# Nanobody variants against the sulfurtransferase subunit TusB

The target is sulfurtransferase complex subunit TusB from Gammaproteobacteria.

Target sequence: MSSLHTISRSSQHELLQACLKIINPGDEILFIEDGVYYCCDKKSLSLISRDNYVYGLREDLVARGLRDKQDALVEVVGYHKFVELTVQHSKTVSWF

Starting nanobody, numbered sequentially along the chain: EVQLVESGGGLVQPGGSLTLSCAASGFFISNGVLAWYRQAPGKKRELVAGVAFHLGTAYMDSVKGRFTISRDNAKNSVYLQMNSLRAEDTAVYYCAALDISSDDNDNDYWGQGTLVTVSS

In silico complex, binder last:
Amino acid sequence: MSSLHTISRSSQHELLQACLKIINPGDEILFIEDGVYYCCDKKSLSLISRDNYVYGLREDLVARGLRDKQDALVEVVGYHKFVELTVQHSKTVSWF
Amino acid sequence: EVQLVESGGGLVQPGGSLTLSCAASGFFISNGVLAWYRQAPGKKRELVAGVAFHLGTAYMDSVKGRFTISRDNAKNSVYLQMNSLRAEDTAVYYCAALDISSDDNDNDYWGQGTLVTVSS
């Protein structure tokens, strides 16, 4: 019933806004690739309902020098958890 | 008056293709999020594909690579090209215009839907 939303770009603030317009309670957000820059953007993260948990992919954060600079609301996860998230949700929606 | 009119639904065999069209009037499609949703009998409506103001796109992973959303600003229309159709794609498809800018009013508009049946 719920969806995992993966967001792979951060150059347009409308991408997260579009995701938030569409997202349902119980959906989760995973920032990957260049999307991990959102993990350090407290203003953008403050728009996300507490009904929607937020993750950032560790490998992508590390690759961009952002590890340990992410907001406290973001749970940092590796590929094993990423696979678990795709299994735990009935759908995955890719934003790019 | 804002209107969205879907067309292009029909009966098709598995592996086939259809193009859905959504013509908008009363607003410019360049100003928001345009999306295709679908609803199969007894199921919740689900997002299929979307396009945002600056060309961000979204796809449900089960259709990614098979479906392509596009827009034609000159015709004020949005399209869903559906290839390699499967029985699980059978649903009523709805076009939606989701306004993310407002001075107190969110004006989300929905079409009436077009039926796609994929029969083996």
């Amino acid at each position: 019933m719920s969806s995992l939303h993966t967001i792979s770009r951060s150059s347009q603030h409308e991408l997260l806004q579009a995701c938030l317009k569409i997202i349902n309670p119980g959906d989760e957000i995973l920032f990957i690739e260049d999307g991990v820059y959102y993990c350090c953007d407290k203003k953008s993260l403050s728009l996300i309902s507490r009904d929607n948990y937020v993750y950032g992919l560790r490998e992508d954060l590390v690759a961009r020098g952002l590890r340990d600079k992410q907001d406290a609301l973001v749970e940092v996860v590796g590929y094993h958890k990423f696979v678990e998230l795709t299994v735990q949700h009935s759908k995955t929606v890719s934003w790019f | 008056e804002v209107q969205l009119v879907e067309s292009g639904g029909g009966l098709v065999q598995p592996g086939g293709s259809l193009t859905l069209s959504c013509a908008a009037s009363g607003f410019f499609i360049s100003n928001g999020v345009l999306a295709w949703y679908r609803q199969a009998p007894g199921k919740k409506r689900e997002l299929v594909a979307g396009v945002a103001f600056h060309l961000g796109t979204a796809y449900m992973d089960s259709v990614k690579g098979r479906f392509t959303i596009s827009r034609d600003n000159a015709k004020n229309s949005v399209y869903l090209q559906m290839n390699s159709l499967r029985a699980e794609d059978t649903a009523v498809y709805y076009c939606a215009a989701l306004d993310i800018s407002s001075d107190d009013n969110d004006n989300d508009y929905w079409g009436q839907g077009t039926l796609v049946t994929v029969s083996s």

Every structure and every effect on binding described here comes from a computational assessment of the interface, and none is measured.

## CDR2 and CDR3 against the target's strand and helix

The first mutant carries Ala58Met in CDR2, and in silico it underperforms the starting design by a wide margin. The binder's Ala58 rests against Trp95 on the target's C-terminal strand, while its neighbours Thr57 and Tyr59 pair with that strand through backbone hydrogen bonds. With methionine, the nanobody cannot be placed reliably on the target. Paired backbones must stay close, so a long side chain here probably has too little room.

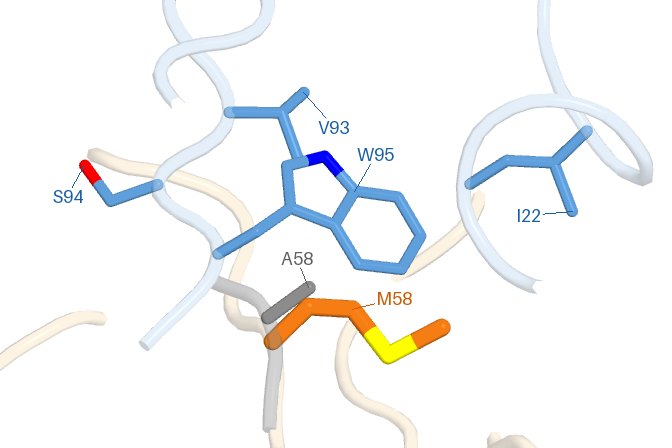
Ala58Met beside target Ile22, Val93, Ser94 and Trp95, with the old side chain in gray, the new one in orange and target residues in blue. The close-ups each come from a single predicted structure, whose polar contacts are dashed; the discussion ignores those that don't recur across predictions.

His54Asn in CDR2, combined with Leu98Asp in CDR3, also heavily underperforms the start. The binder's His54 has no steady partner at this stage, whereas Leu98 lies against Lys21 and Ile22 of the target's helix. The mutant yields no dependable complex. Putting a carboxylate into a hydrophobic contact is a plausible cause, although the two substitutions are not separated.

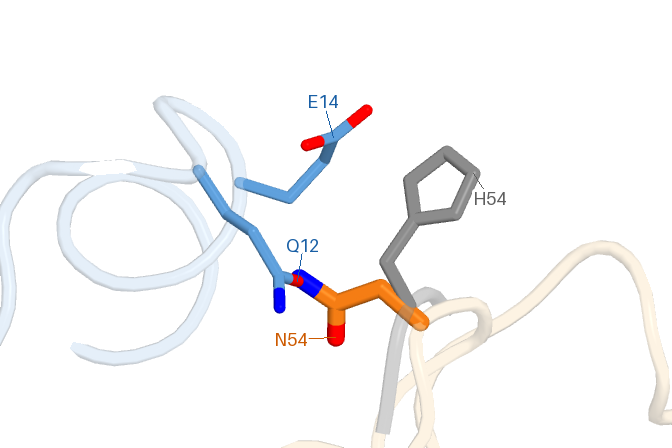
His54Asn near target Gln12 and Glu14, with the mutant superposed on the earlier design's pose.

With Ile100Val in CDR3, the nanobody performs about level with the start, which remains the best design so far. Isoleucine leans on target Lys21; valine keeps that contact and also meets Gln17. Elsewhere, binder Leu55 gains a backbone hydrogen bond to target Arg9. The smaller branched side chain seems to do much the same job, and the added contacts bring no evident advantage.

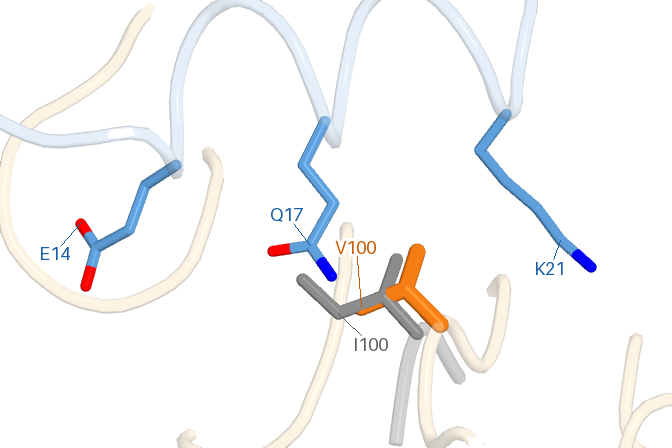
Ile100Val with target Glu14, Gln17 and Lys21.

Ala58Leu, back in CDR2, underperforms the start severely. Where alanine sat against target Trp95, leucine leaves the whole binding mode uncertain. Leucine and methionine would both ordinarily suit a tryptophan ring, which suggests that the obstacle is their size.

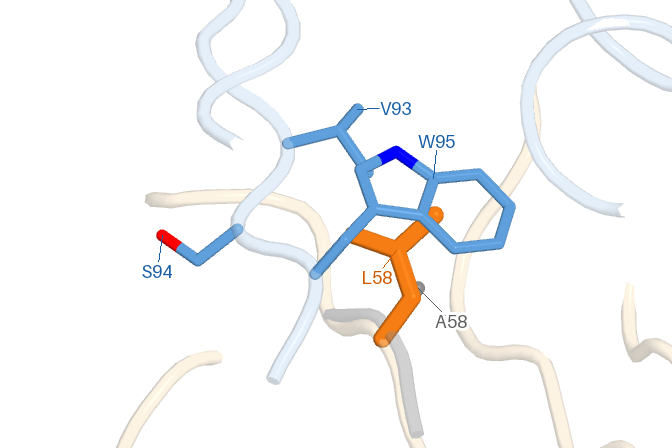
Ala58Leu overlaid on the earlier design's pose, beside target Val93, Ser94 and Trp95.

## The loops facing target Glu14 and Ala18

The CDR2 substitution Phe53Pro outperforms the start by a large margin in silico and becomes the best design so far. Neither phenylalanine nor proline does more than graze target Glu14, but the adjacent binder His54 now hydrogen-bonds to that glutamate. Proline restricts the backbone, so it may hold the loop in a shape that presents the histidine well. A residue can matter greatly while making little contact itself.

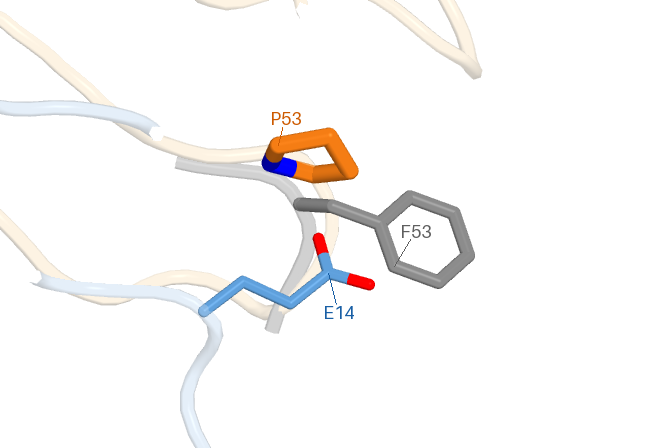
Phe53Pro next to target Glu14.

Adding Val33Leu in CDR1 and Asn105Tyr in CDR3 gives a mutant that outperforms the Pro53 design, and both substitutions are carried forward. Leucine sits against target Ala18 as valine did, and tyrosine, like asparagine, only brushes target Lys21. The binder's framework residue Leu47 loses a contact with target Val93. Leucine might better fill the space over the small alanine, but the contacts do not explain the gain or show which substitution supplies it.

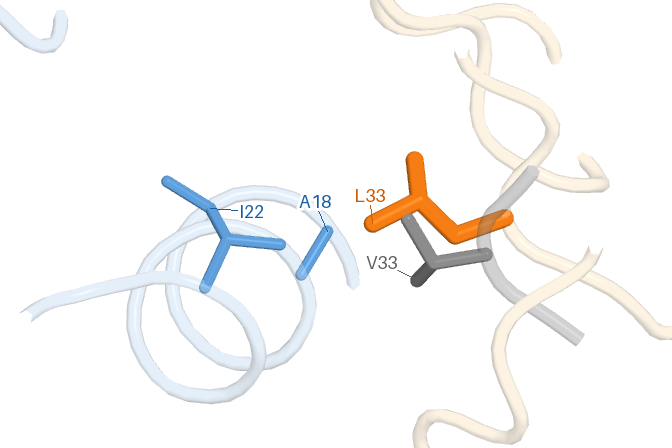
Val33Leu with target Ala18 and Ile22.

Ala52Lys in CDR2 comes with Ile100Thr in CDR3, and the pair greatly underperforms the best design so far. In that design, binder Ala52 nestles against target Glu14, while Ile100 spans target Gln17, Ala18 and Lys21 and makes a backbone hydrogen bond to Gln17. No trustworthy arrangement emerges for the mutant. Lysine looks attractive beside a glutamate, yet it may be too long for an alanine's place; the more polar threonine could also contribute.

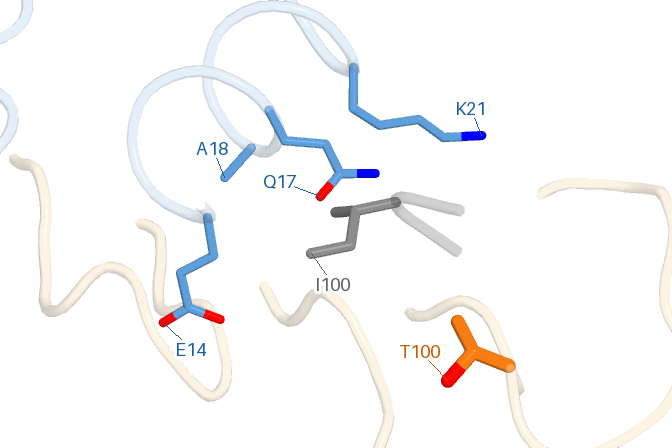
Ile100Thr superposed on the earlier design's pose, among target Glu14, Gln17, Ala18 and Lys21.

## The CDR2 turn and the paired strands

On its own, Gly56Val in CDR2 underperforms the best design so far by a long way. The glycine lies lightly against target Glu14, Leu15 and Phe96. Valine makes a firmer contact with Leu15, but binder Ala52 comes away from target Glu14 and binder His54 loses its backbone hydrogen bond to the same residue. A branched side chain probably distorts a turn that relies on glycine's small size or backbone freedom.

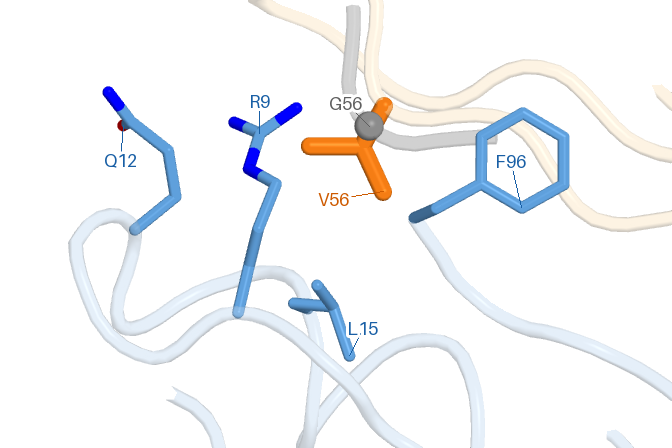
Gly56Val with target Arg9, Gln12, Leu15 and Phe96.

The next mutant pairs Thr57Trp with Tyr59His, both in CDR2, and underperforms drastically in silico. Binder Thr57 and Tyr59 make backbone-to-backbone hydrogen bonds with target Phe96 and Ser94 respectively, and the tyrosine also rests on Phe96. After the change, the prediction cannot settle on a complex. Side chains can influence even a backbone pairing: threonine and tyrosine both favor extended strands, and their replacements may disturb that shape or the packing around it.

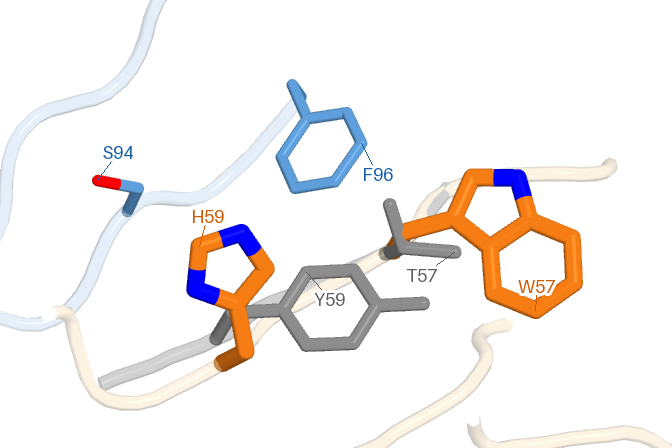
Thr57Trp and Tyr59His opposite target Ser94 and Phe96.

When Gly56Ile and Ala58His go into CDR2 together, the mutant strongly underperforms the best design so far. The glycine skimmed target Glu14, Leu15 and Phe96, and the alanine met Trp95; the mutant's placement is too uncertain to read new contacts. Either substitution could suffice, since larger side chains have already proved costly at each position alone.

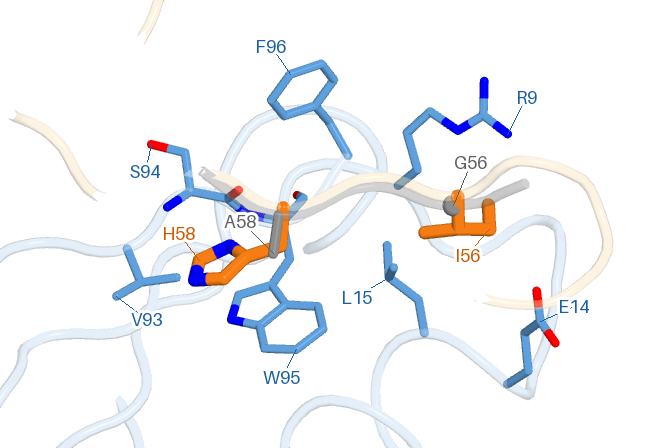
Gly56Ile and Ala58His overlaid on the earlier design's pose, near target Glu14, Leu15, Trp95 and Phe96.

## Along the helix from target Glu14 to Lys21

Ala52His in CDR2 plus Asp99Gln in CDR3 underperforms by a large margin. Beforehand, binder Ala52 touches target Glu14 and binder Asp99 makes a backbone hydrogen bond to target Lys21; afterwards there is no reliable binding mode. Both mutants that enlarge position 52 fare poorly, which is consistent with crowding, but each also carries a CDR3 substitution. Here that removes a negative charge near the lysine.

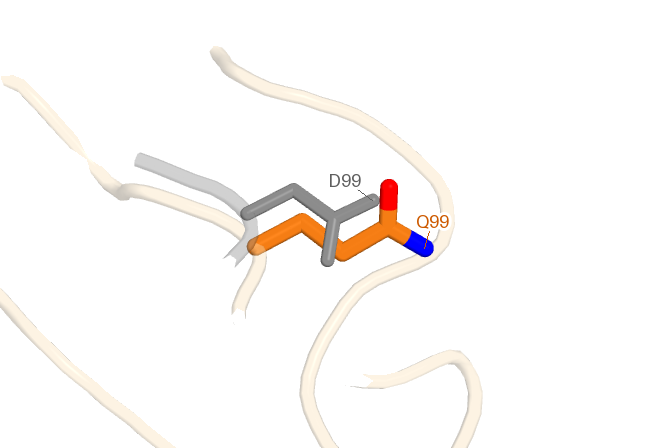
Asp99Gln, with no target residue close enough to be drawn.

Ile100Asn in CDR3 roughly matches the best design so far in silico and is not kept. Asparagine gives up the isoleucine's contacts with target Gln17, Ala18 and Lys21. That lysine also loses its packing with binder Leu98, its backbone hydrogen bond with Asp104 and its salt bridge with Asp108, while binder Leu33 gains a contact with target Ile22. So much lost at so little cost suggests that these CDR3 contacts contribute only modestly to predicted binding.

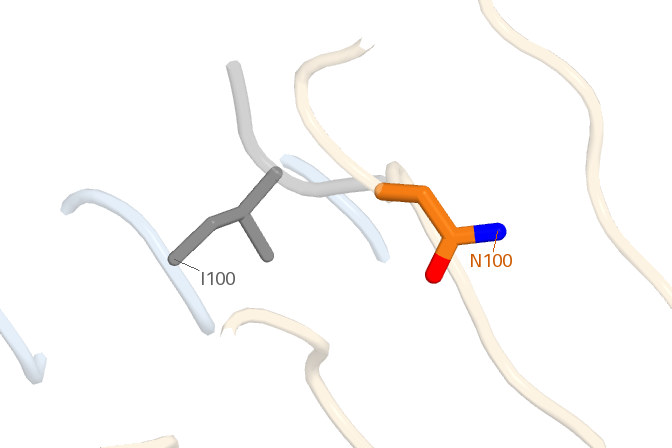
Ile100Asn, with the earlier binder superposed on the new pose and no target residue near enough to be drawn.

## Binder His54 and its surroundings

Combining His54Asp and Ala58Arg in CDR2 produces a mutant that greatly underperforms the best design so far. By now binder His54 lies against target Gln12 and Glu14 and hydrogen-bonds to Glu14 through both backbone and side chain, while Ala58 still meets target Trp95. The mutant has no well-defined position on the target. Aspartate could repel the glutamate, and arginine fits the pattern of excess bulk at position 58.

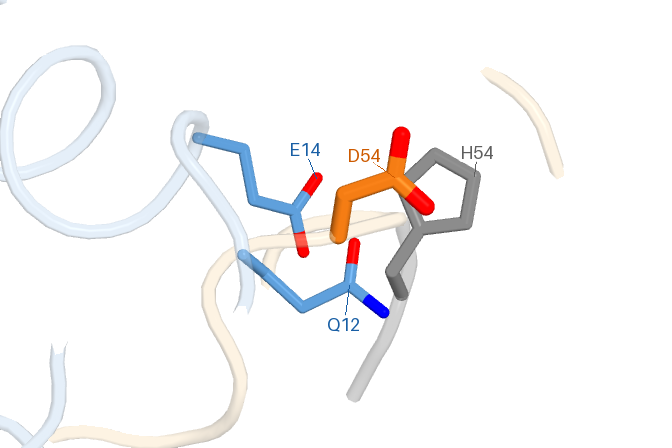
His54Asp laid over the earlier design's pose, beside target Gln12 and Glu14.

Ala58Met with Tyr59Ser, further along CDR2, likewise underperforms severely. The original side chains cover target Trp95 and Phe96, and no convincing complex is predicted once they are replaced. Methionine alone was already very costly in the starting design, so this says little about losing the tyrosine ring, except that a smaller neighbour does not rescue it.

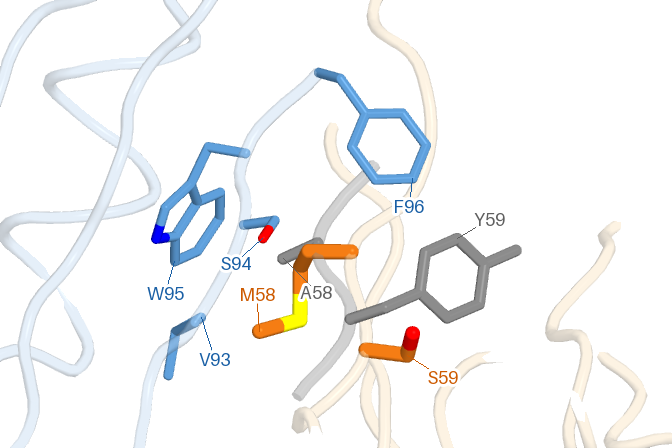
Ala58Met and Tyr59Ser along target Val93, Ser94, Trp95 and Phe96.

A mutant with His54Asp and Gly56Val in CDR2 underperforms the best design so far, though less sharply than Gly56Val alone. Aspartate trades the histidine's contacts for a hydrogen bond to target Ser11 and sits near the like charge of Glu14. Valine again meets target Leu15, and target Glu14 loses binder Ala52 but gains binder Ile100. The new contacts may partly compensate for an altered turn, so aspartate at position 54 is not harmful in every setting.

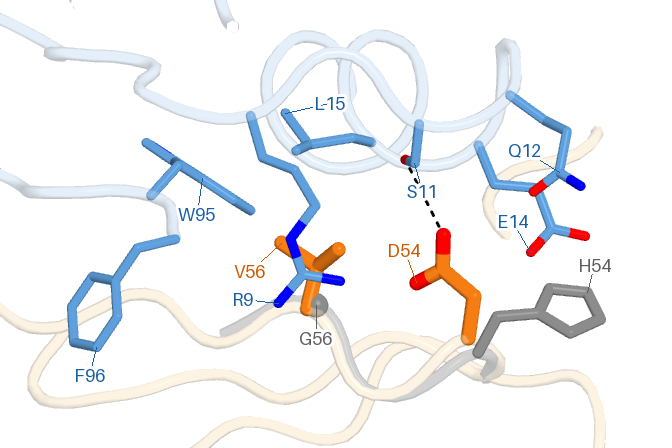
His54Asp and Gly56Val among target residues including Ser11, Gln12, Glu14 and Leu15.

Pairing His54Asp with Asp108Phe in CDR3 makes the nanobody underperform heavily in silico. The substitutions remove both the histidine that bonds to target Glu14 and the carboxylate that pairs with target Lys21, and the resulting complex is too uncertain to interpret. Disturbing both sites on the helix at once may be too much. The salt bridge vanished without evident cost in the Ile100Asn mutant, so its loss alone is a weak explanation.

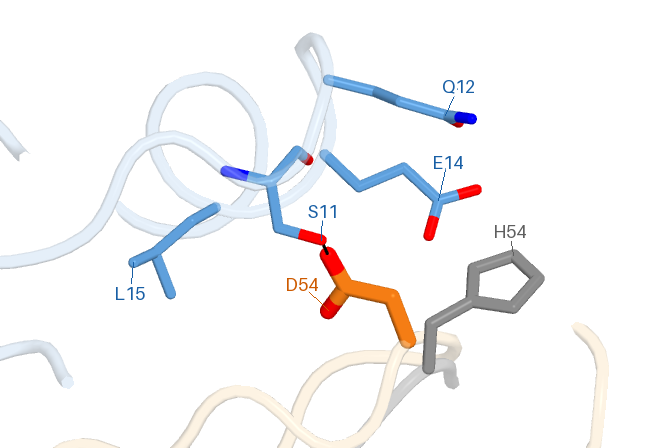
His54Asp with target Ser11, Gln12, Glu14 and Leu15.

## CDR1 and CDR3 at the rim

Phe28Thr in CDR1, together with Tyr105Pro in CDR3, outperforms the best design so far, and both substitutions are kept. Position 28 has no steady target contact before or after. Proline gives up the tyrosine's glancing contact with target Lys21, and binder Asp104 loses its backbone hydrogen bond to that lysine. The contacts do not account for the improvement. Proline may stiffen CDR3, or threonine may suit CDR1 better, but neither is tested alone.

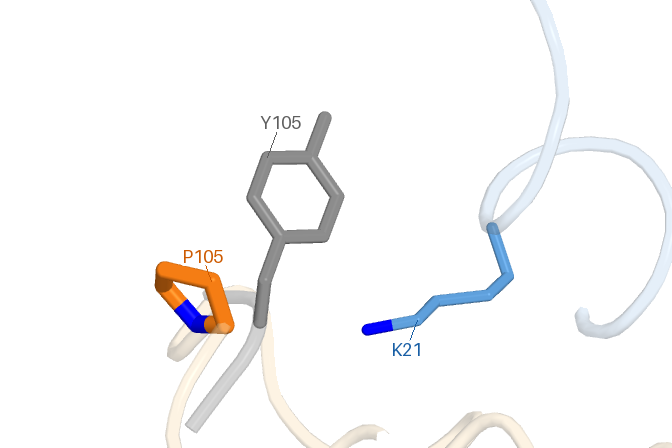
Tyr105Pro near target Lys21.

## The whole interface

This mutant is the best overall and far outperforms the start in silico, with a confidently predicted interface. It differs from the start by Phe28Thr, Val33Leu, Phe53Pro and Asn105Pro.

Final sequence: EVQLVESGGGLVQPGGSLTLSCAASGFTISNGLLAWYRQAPGKKRELVAGVAPHLGTAYMDSVKGRFTISRDNAKNSVYLQMNSLRAEDTAVYYCAALDISSDDPDNDYWGQGTLVTVSS

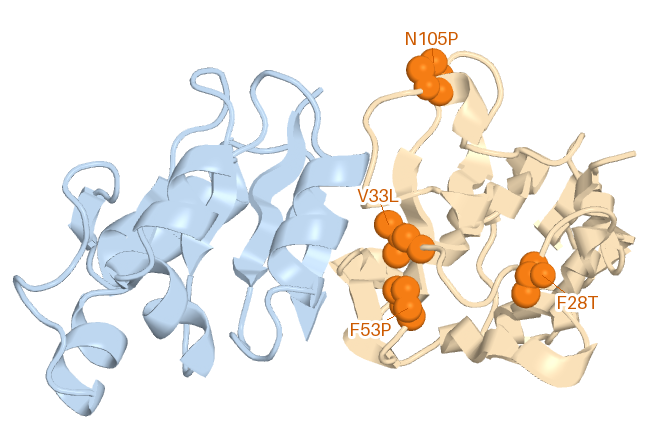
The whole final complex, with the target in pale blue, the binder in pale orange and the side chains that differ from the start as orange spheres.

The predictions favor a binder that pairs closely with TusB's C-terminal strand. Binder Thr57, Tyr59 and Asp61 make backbone hydrogen bonds with target Phe96, Ser94 and Thr92, and a small alanine at position 58 faces target Trp95. Strand-forming threonine and aromatic tyrosine are best retained. The framework adds contacts that no mutant tests directly: binder Glu46 and Met60 with target Lys91, Leu47 with target Ile22, and Lys64 with target Ser94 and Phe96.

Around target Glu14, the predictions favor a compact CDR2 turn with small Ala52, rigid Pro53, hydrogen-bonding His54 and unhindered Gly56. Pro53 is the only improvement isolated by a single substitution. Further along the helix, the favored design sets hydrophobic Leu33 against target Ala18, and Leu98 and acidic Asp108 against target Lys21. Binder position 100 is more forgiving, accepting valine or asparagine, while Leu33, Thr28 and Pro105 are supported only as members of pairs.

Above all, the predictions favor avoiding bulk at binder positions 56 and 58. Less certainly, because the evidence comes from double mutants, they also argue against large residues at 52, a charge at 98, and replacing the strand residues at 57 and 59.